# Designing a minibinder for an RES domain-containing protein

The target is an RES domain-containing protein from Gammaproteobacteria.

Target sequence: MIEVYTKEYWLNELKESAQFLESLYRTTVWDNELEFKTEKAVFLGCYAIRKLKESKLLSTELSGFNTSLISHPIRSEHDSIVDEKWSKKYNFGQSDSNELALERLCNQFIHSKIYSPFVPGGQGCMGFFFASDKEYRKQVYYVQLIKIVSLFLSVVHNKKVNLELEVNGAEVSAINLSIHT

Starting binder: RKFPEKLWLFFRELDQQADFSPEAQPFYPPLFDLYFAYVDSDDDDDDDELEEKLAEAIERFRRFLRRR

Modelled complex:
Amino acid sequence: MIEVYTKEYWLNELKESAQFLESLYRTTVWDNELEFKTEKAVFLGCYAIRKLKESKLLSTELSGFNTSLISHPIRSEHDSIVDEKWSKKYNFGQSDSNELALERLCNQFIHSKIYSPFVPGGQGCMGFFFASDKEYRKQVYYVQLIKIVSLFLSVVHNKKVNLELEVNGAEVSAINLSIHT
Amino acid sequence: RKFPEKLWLFFRELDQQADFSPEAQPFYPPLFDLYFAYVDSDDDDDDDELEEKLAEAIERFRRFLRRR
């Protein structure tokens, strides 16, 4: 197996996906092209992480990395709901705390039945609603965009990257707090 | 500002201040409820009710921040 140059290509794709996703904080118009590029970046990044993990190219600490997120339960009457909108099947007034291990989080996106960027007001993306084909009949997850960017960068740097949102007027960016002074 | 833009601004503040901490996590479900009620609404009276509920949610979060 040709692992060395494959690793660097996957890490580069992951870095580009993370940079693109971070830029979504500063979007002003959400159109079909941006929708596609966002989905591509999320899925390709998750796939890259899974390939690196399967090839044993992640540190033990990163392989055990957990992402904190929330989920919303499916409604008990969901089978009788004929509306085509996926969101009507879930109770967003209730949430549960969850932690997803690296591989499980990536597989939720790769095998998603539900995937919907959360873009209130048609501007910057705040995060993602998602659920795999195995779990969508139980609950839908929500994860903040900054956590996906942090995860992707952590894999790129092979160490945990802590991000914080910086707001300067209309400019929003994710800054790396792991940089030592 | 229109209602979805007000939600966007408040979600940004949550992400900045709260990061799904156990004490802040309860602030997310009411806001998602408001967002999905908005996208399903065709009635202007619903918009006024949603604005009032958003103002209440914002005030609860502001009180939480003052107590930290």

All structures and outcomes here come from computed predictions, not from measurements.

1. Problem: The binder's loop residue F20 rests against target L69, I70, Y142, Q144 and K147. What does F20L do? Solution: The variant ranks better and becomes the current lead. L20 has no consistent partner, while binder W8 trades target G124 and M126 for G121, and binder L9 and R12 reach target A170 and M126, respectively. A smaller side chain may let helix 1 settle differently, though the contacts offer no direct explanation.

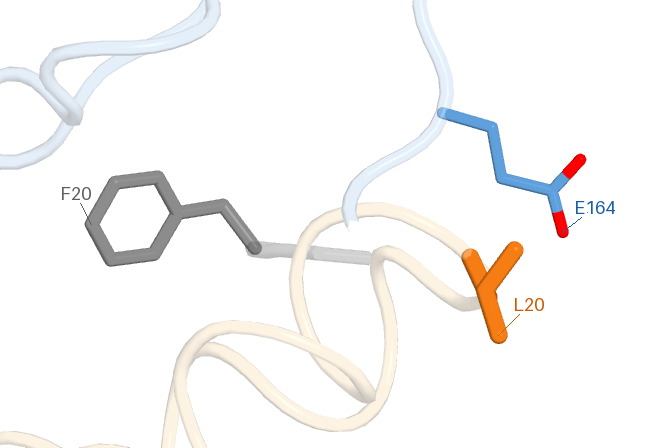
F20L near target E164, with the old binder overlaid on the new pose, the old side chain gray, the new one orange and the target residue blue. Throughout, dashed lines are the polar contacts of just the one model drawn; the description keeps to bonds found in a majority of the models.

2. Problem: In binder helix 2, P29 lies against target G93 and S95. How does P29S fare? Solution: It is expected to reduce affinity and is dropped. Serine hydrogen-bonds to target S95, but the binder shifts and its W8 leaves target P120 and G121. The new bond apparently does not make up for replacing the proline ring.

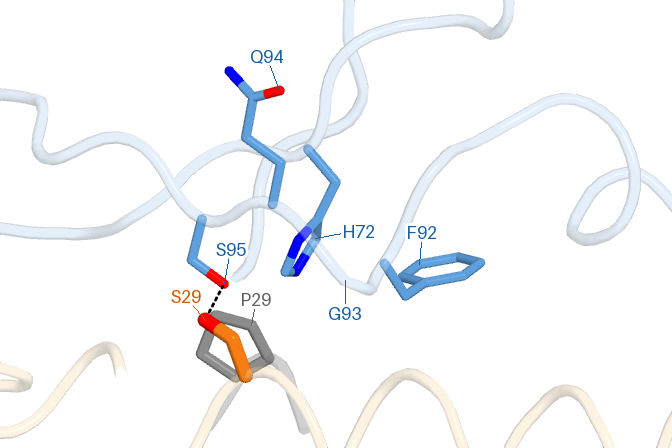
P29S with target H72, F92, G93, Q94 and S95.

3. Problem: Binder Q25, also in helix 2, touches target I70. What follows from Q25V? Solution: The variant ranks worse, so glutamine stays. Valine keeps target I70 and adds S95, so lost local packing is not the explanation. Its branched side chain may suit the helix less well.

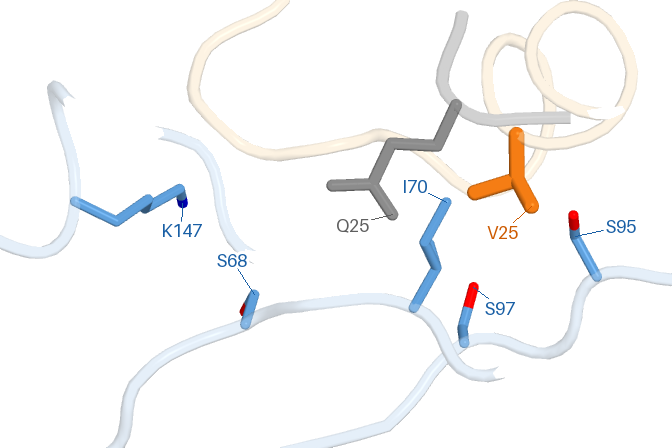
Q25V with target S68, I70, S95, S97 and K147.

4. Problem: Further along helix 2, binder F36 nestles against target S87, F92 and F129. What happens with F36L? Solution: The swap is predicted to destabilize the complex greatly and is discarded. Leucine retains only target F92, suggesting that it takes a broad aromatic ring to fill this site.

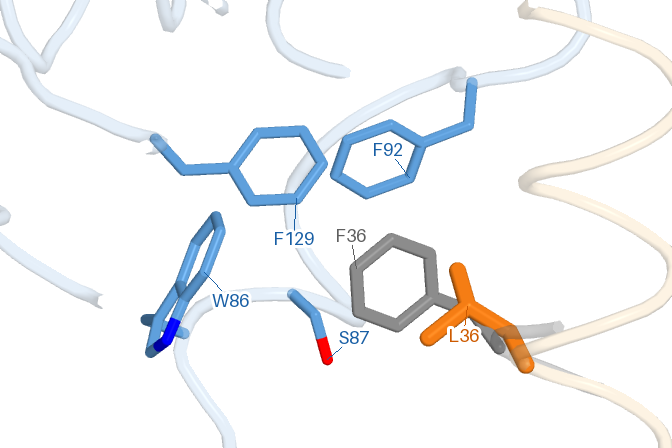
F36L with target W86, S87, F92 and F129.

5. Problem: Binder F32, in helix 2, sits among target H72, F92, F118, F129 and Y142. What does adding a hydroxyl through F32Y do? Solution: The variant ranks far worse, and the current lead stands. The binder cannot be placed reliably, so its new contacts are unknown. This aromatic pocket plausibly lacks room or a bonding partner for the hydroxyl.

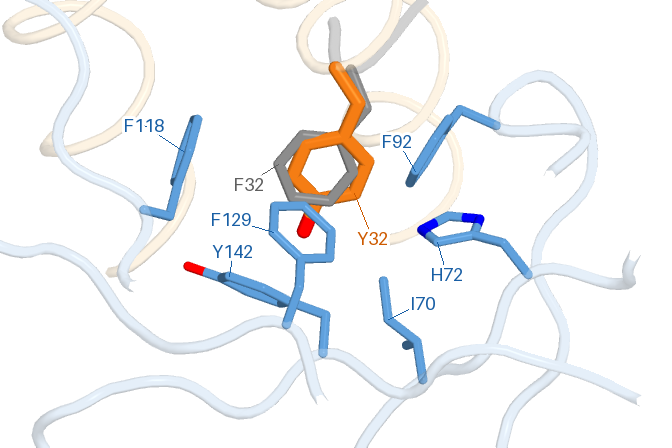
F32Y with target I70, H72, F92, F118, F129 and Y142.

6. Problem: In helix 1, binder D15 touches target M126 and L165 and hydrogen-bonds to Q144 through both side chain and backbone. How does D15T compare? Solution: It is expected to hurt and is set aside. Threonine meets target Y25 and L165 but loses M126 and Q144, probably because its short, branched shape cannot span them.

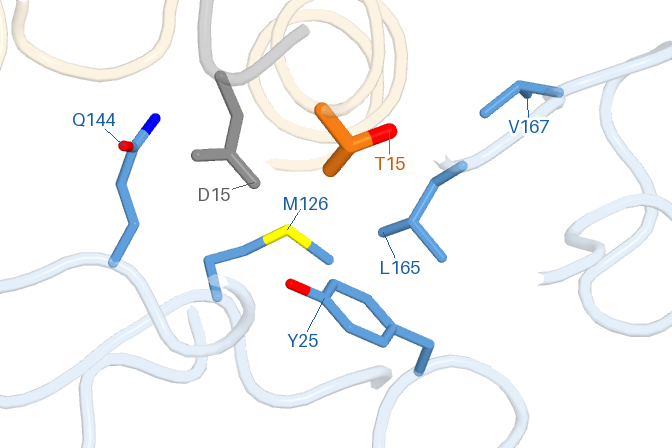
D15T with target Y25, M126, Q144, L165 and V167.

7. Problem: Binder D40, in helix 2, forms a salt bridge with target K85, hydrogen-bonds to S87 and leans on K88. What comes of D40S? Solution: This variant is expected to be a weaker binder, so aspartate remains. Serine makes only a hydrogen bond to target K88. The neighbouring lysines likely favor a negative charge here.

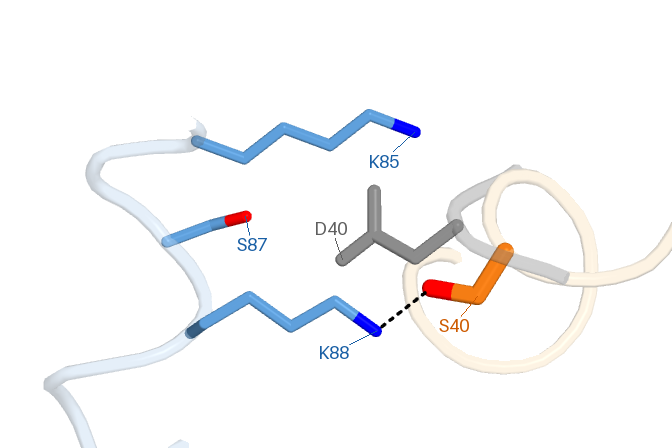
D40S with target K85, S87 and K88.

8. Problem: Next door, binder V39 only grazes target K85. What is the effect of V39I? Solution: The ranking is essentially unchanged, and the current lead keeps valine. Isoleucine also just brushes the lysine, so its extra carbon seems to find little to engage.

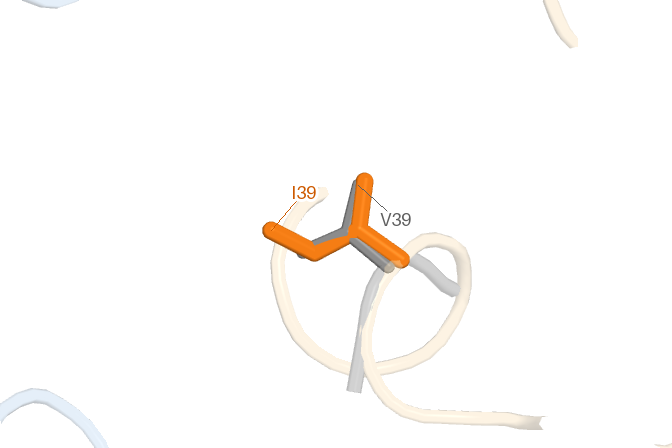
V39I, with no target residue near enough to be drawn.

9. Problem: Binder Y35, in helix 2, lies against target F118 and P120. What if Y35F removes its hydroxyl? Solution: The swap is expected to reduce affinity and is not kept. The ring holds the same partners, while binder D40 loses its contacts with target S87 and K88. Why the hydroxyl matters is unclear from these contacts.

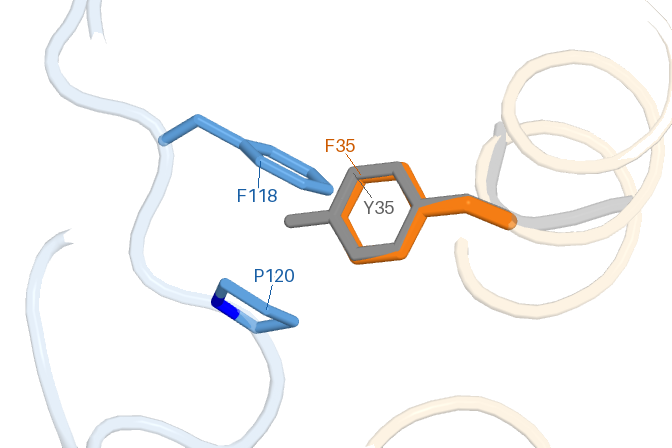
Y35F with target F118 and P120.

10. Problem: Binder W8, in helix 1, covers the target loop at P120 and G121. Where does W8R land? Solution: It ranks worse than the current lead, which stands. Arginine reaches target P120, Q123 and V172, but a flexible, charged chain probably covers this surface less well than tryptophan's flat rings.

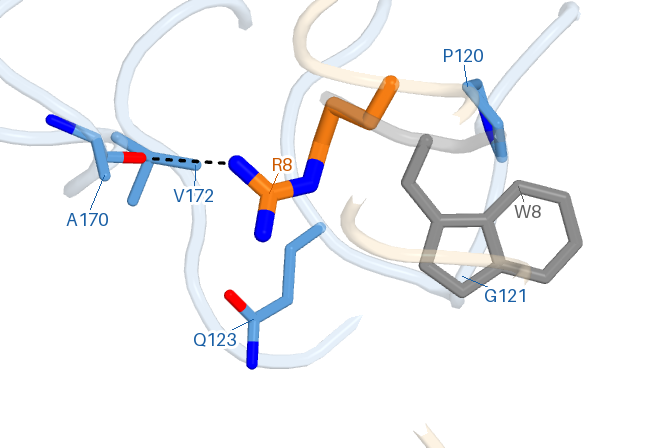
W8R with target P120, G121, Q123, A170 and V172.

11. Problem: Return to binder P29, beside target G93 and S95. What does P29H bring? Solution: Predicted affinity is about the same, and proline stays. Histidine lies along target G93, Q94 and S95, hydrogen-bonding to S95 and the G93 backbone. These gains may be offset in helix 1, where binder D15 loses target L165 and its own backbone's bond to Q144.

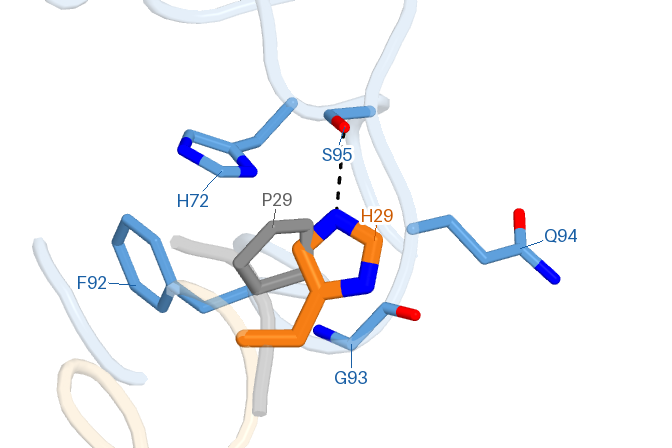
P29H with target H72, F92, G93, Q94 and S95.

12. Problem: Binder Y28, in helix 2, presses on target I70 and Y142. How does the complex respond to Y28K? Solution: The swap is expected to hurt badly and is rejected. Lysine merely skims target I70 and Q144, and binder D15 loses a hydrogen bond to Q144. The ring likely supplies hydrophobic packing that a slender, charged chain cannot.

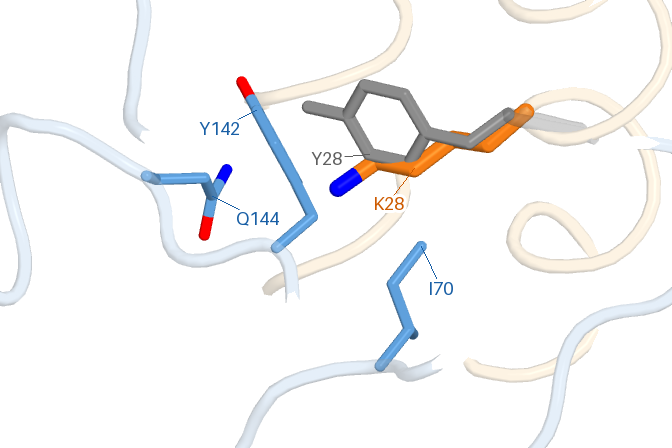
Y28K with target I70, Y142 and Q144.

13. Problem: Binder D15 spans target M126, Q144 and L165. What does lengthening it with D15E do? Solution: The variant ranks about level with the current lead and is not adopted. Glutamate keeps those partners and adds a hydrogen bond to target Y25, while binder Q16 loses its bond to the target L165 backbone. The changes may roughly cancel.

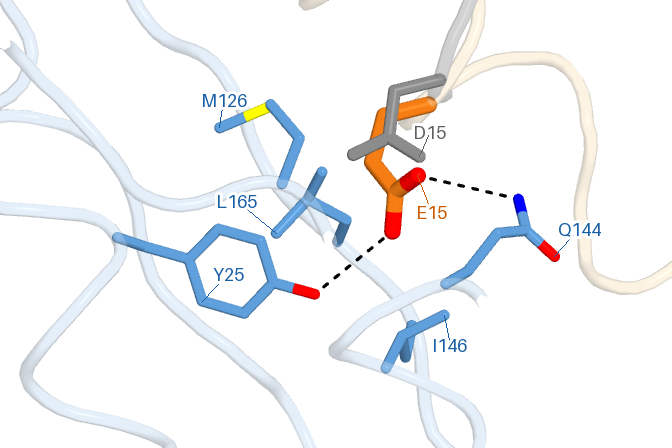
D15E with target Y25, M126, Q144, I146 and L165.

14. Problem: Consider binder W8 again, over target P120 and G121. What about W8N? Solution: It is predicted to destabilize the complex, so tryptophan is retained. Asparagine touches target P120 and hydrogen-bonds to the backbone of P120 and Q123. As with arginine, a polar side chain seems a poor substitute for a large aromatic surface.

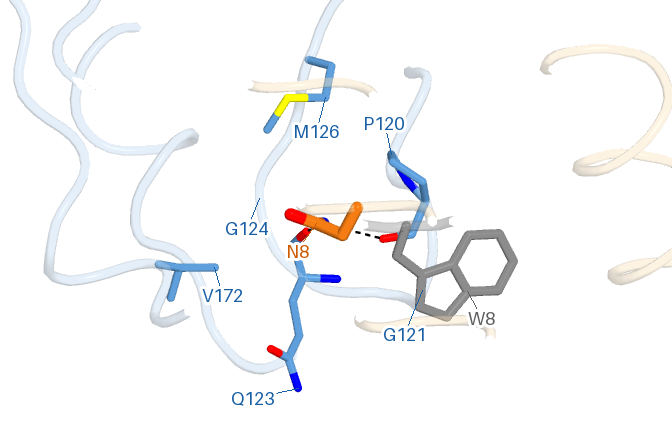
W8N with target P120, G121, Q123, G124, M126 and V172.

15. Problem: Binder D15 still bonds to target Q144 and touches M126 and L165. How does D15H fare? Solution: It is expected to enhance affinity and joins F20L in the current lead. Histidine rests against target F118, M126 and Q144 and hydrogen-bonds to Y142, while binder R12 and Q16 gain contacts with target V167. A ring that can both pack and hydrogen-bond probably suits this partly hydrophobic patch better than an acid.

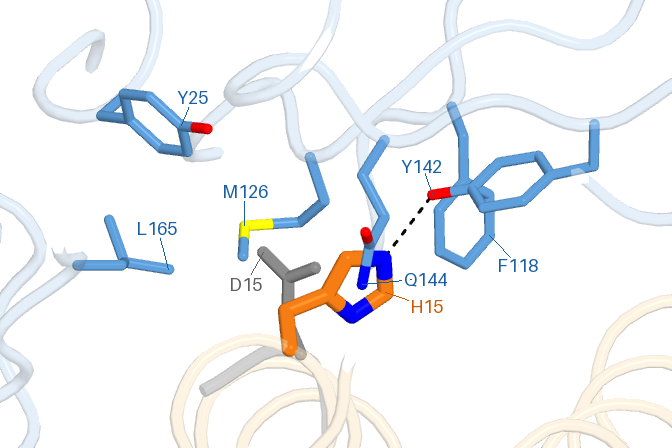
D15H with target Y25, F118, M126, Y142, Q144 and L165.

16. Problem: Binder R12, in helix 1, runs along target M126 and V167 and hydrogen-bonds to the A170 backbone. What results from R12W? Solution: The variant is expected to be a much weaker binder and is discarded. Tryptophan touches target Y25, G124, M126, L165, V167 and I175, but the A170 bond disappears. Wider contact apparently cannot repay that loss, or the rigid ring may fit awkwardly.

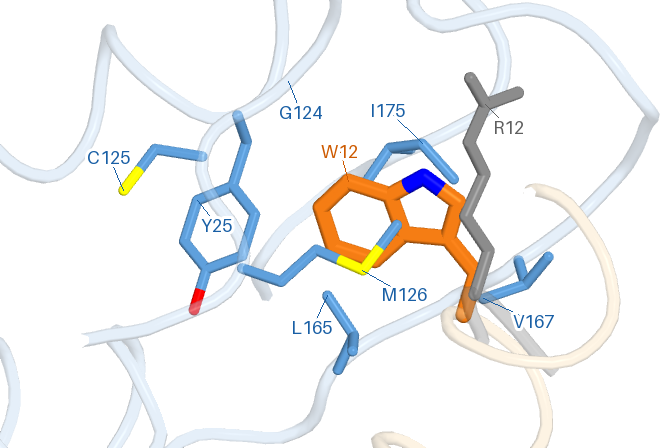
R12W with target Y25, G124, M126, L165, V167 and I175.

17. Problem: With H15 in the binder, its P29 touches only target G93. What does P29S do in this setting? Solution: It ranks far worse, leaving the current lead in place. Serine keeps target G93 and bonds to S95, so local contacts do not explain the drop. Binder W8, L9 and Q16 all lose contacts, suggesting that the effect again spreads to helix 1.

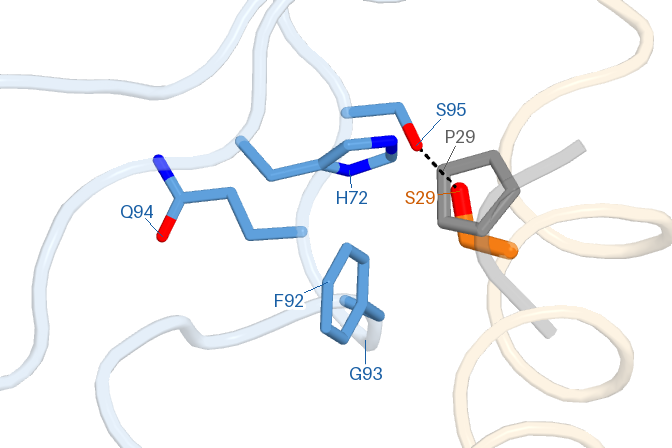
P29S in the H15 binder, with target H72, F92, G93, Q94 and S95.

The best design overall carries F20L and D15H and ranks far better than the start, with a confidently predicted interface.

Final binder: RKFPEKLWLFFRELHQQADLSPEAQPFYPPLFDLYFAYVDSDDDDDDDELEEKLAEAIERFRRFLRRR

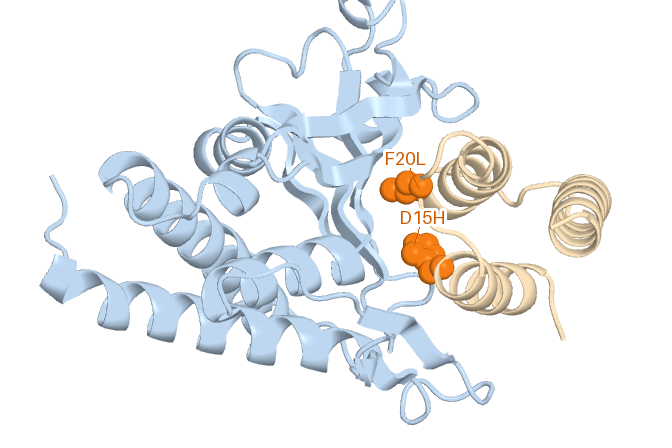
The whole final complex, with the target pale blue, the binder pale orange and the side chains changed by F20L and D15H as orange spheres.

What does this target want from a binder? On helix 2, the predictions favor an aromatic face: F32 in the pocket around target F92, F118 and Y142, F36 against target F92 and F129, and Y28 on target I70 and Y142. They also prefer the binder to keep glutamine at 25, tyrosine at 35 and a negative charge at 40, facing target K85. Binder position 29 accepts proline or, as tried alongside D15, histidine.

On helix 1, the predictions favor tryptophan at 8 over target P120, arginine at 12 bonding to the target A170 backbone, and histidine at 15 reaching target Y142. In the following loop, they prefer leucine to phenylalanine at 20, where it touches target L69, I70 and Q144 in the final model.

The predictions argue most against a hydroxyl at binder position 32, leucine at 36, lysine at 28, tryptophan at 12 and serine at 29. An added contact or hydrogen bond is not by itself a sign of higher predicted affinity.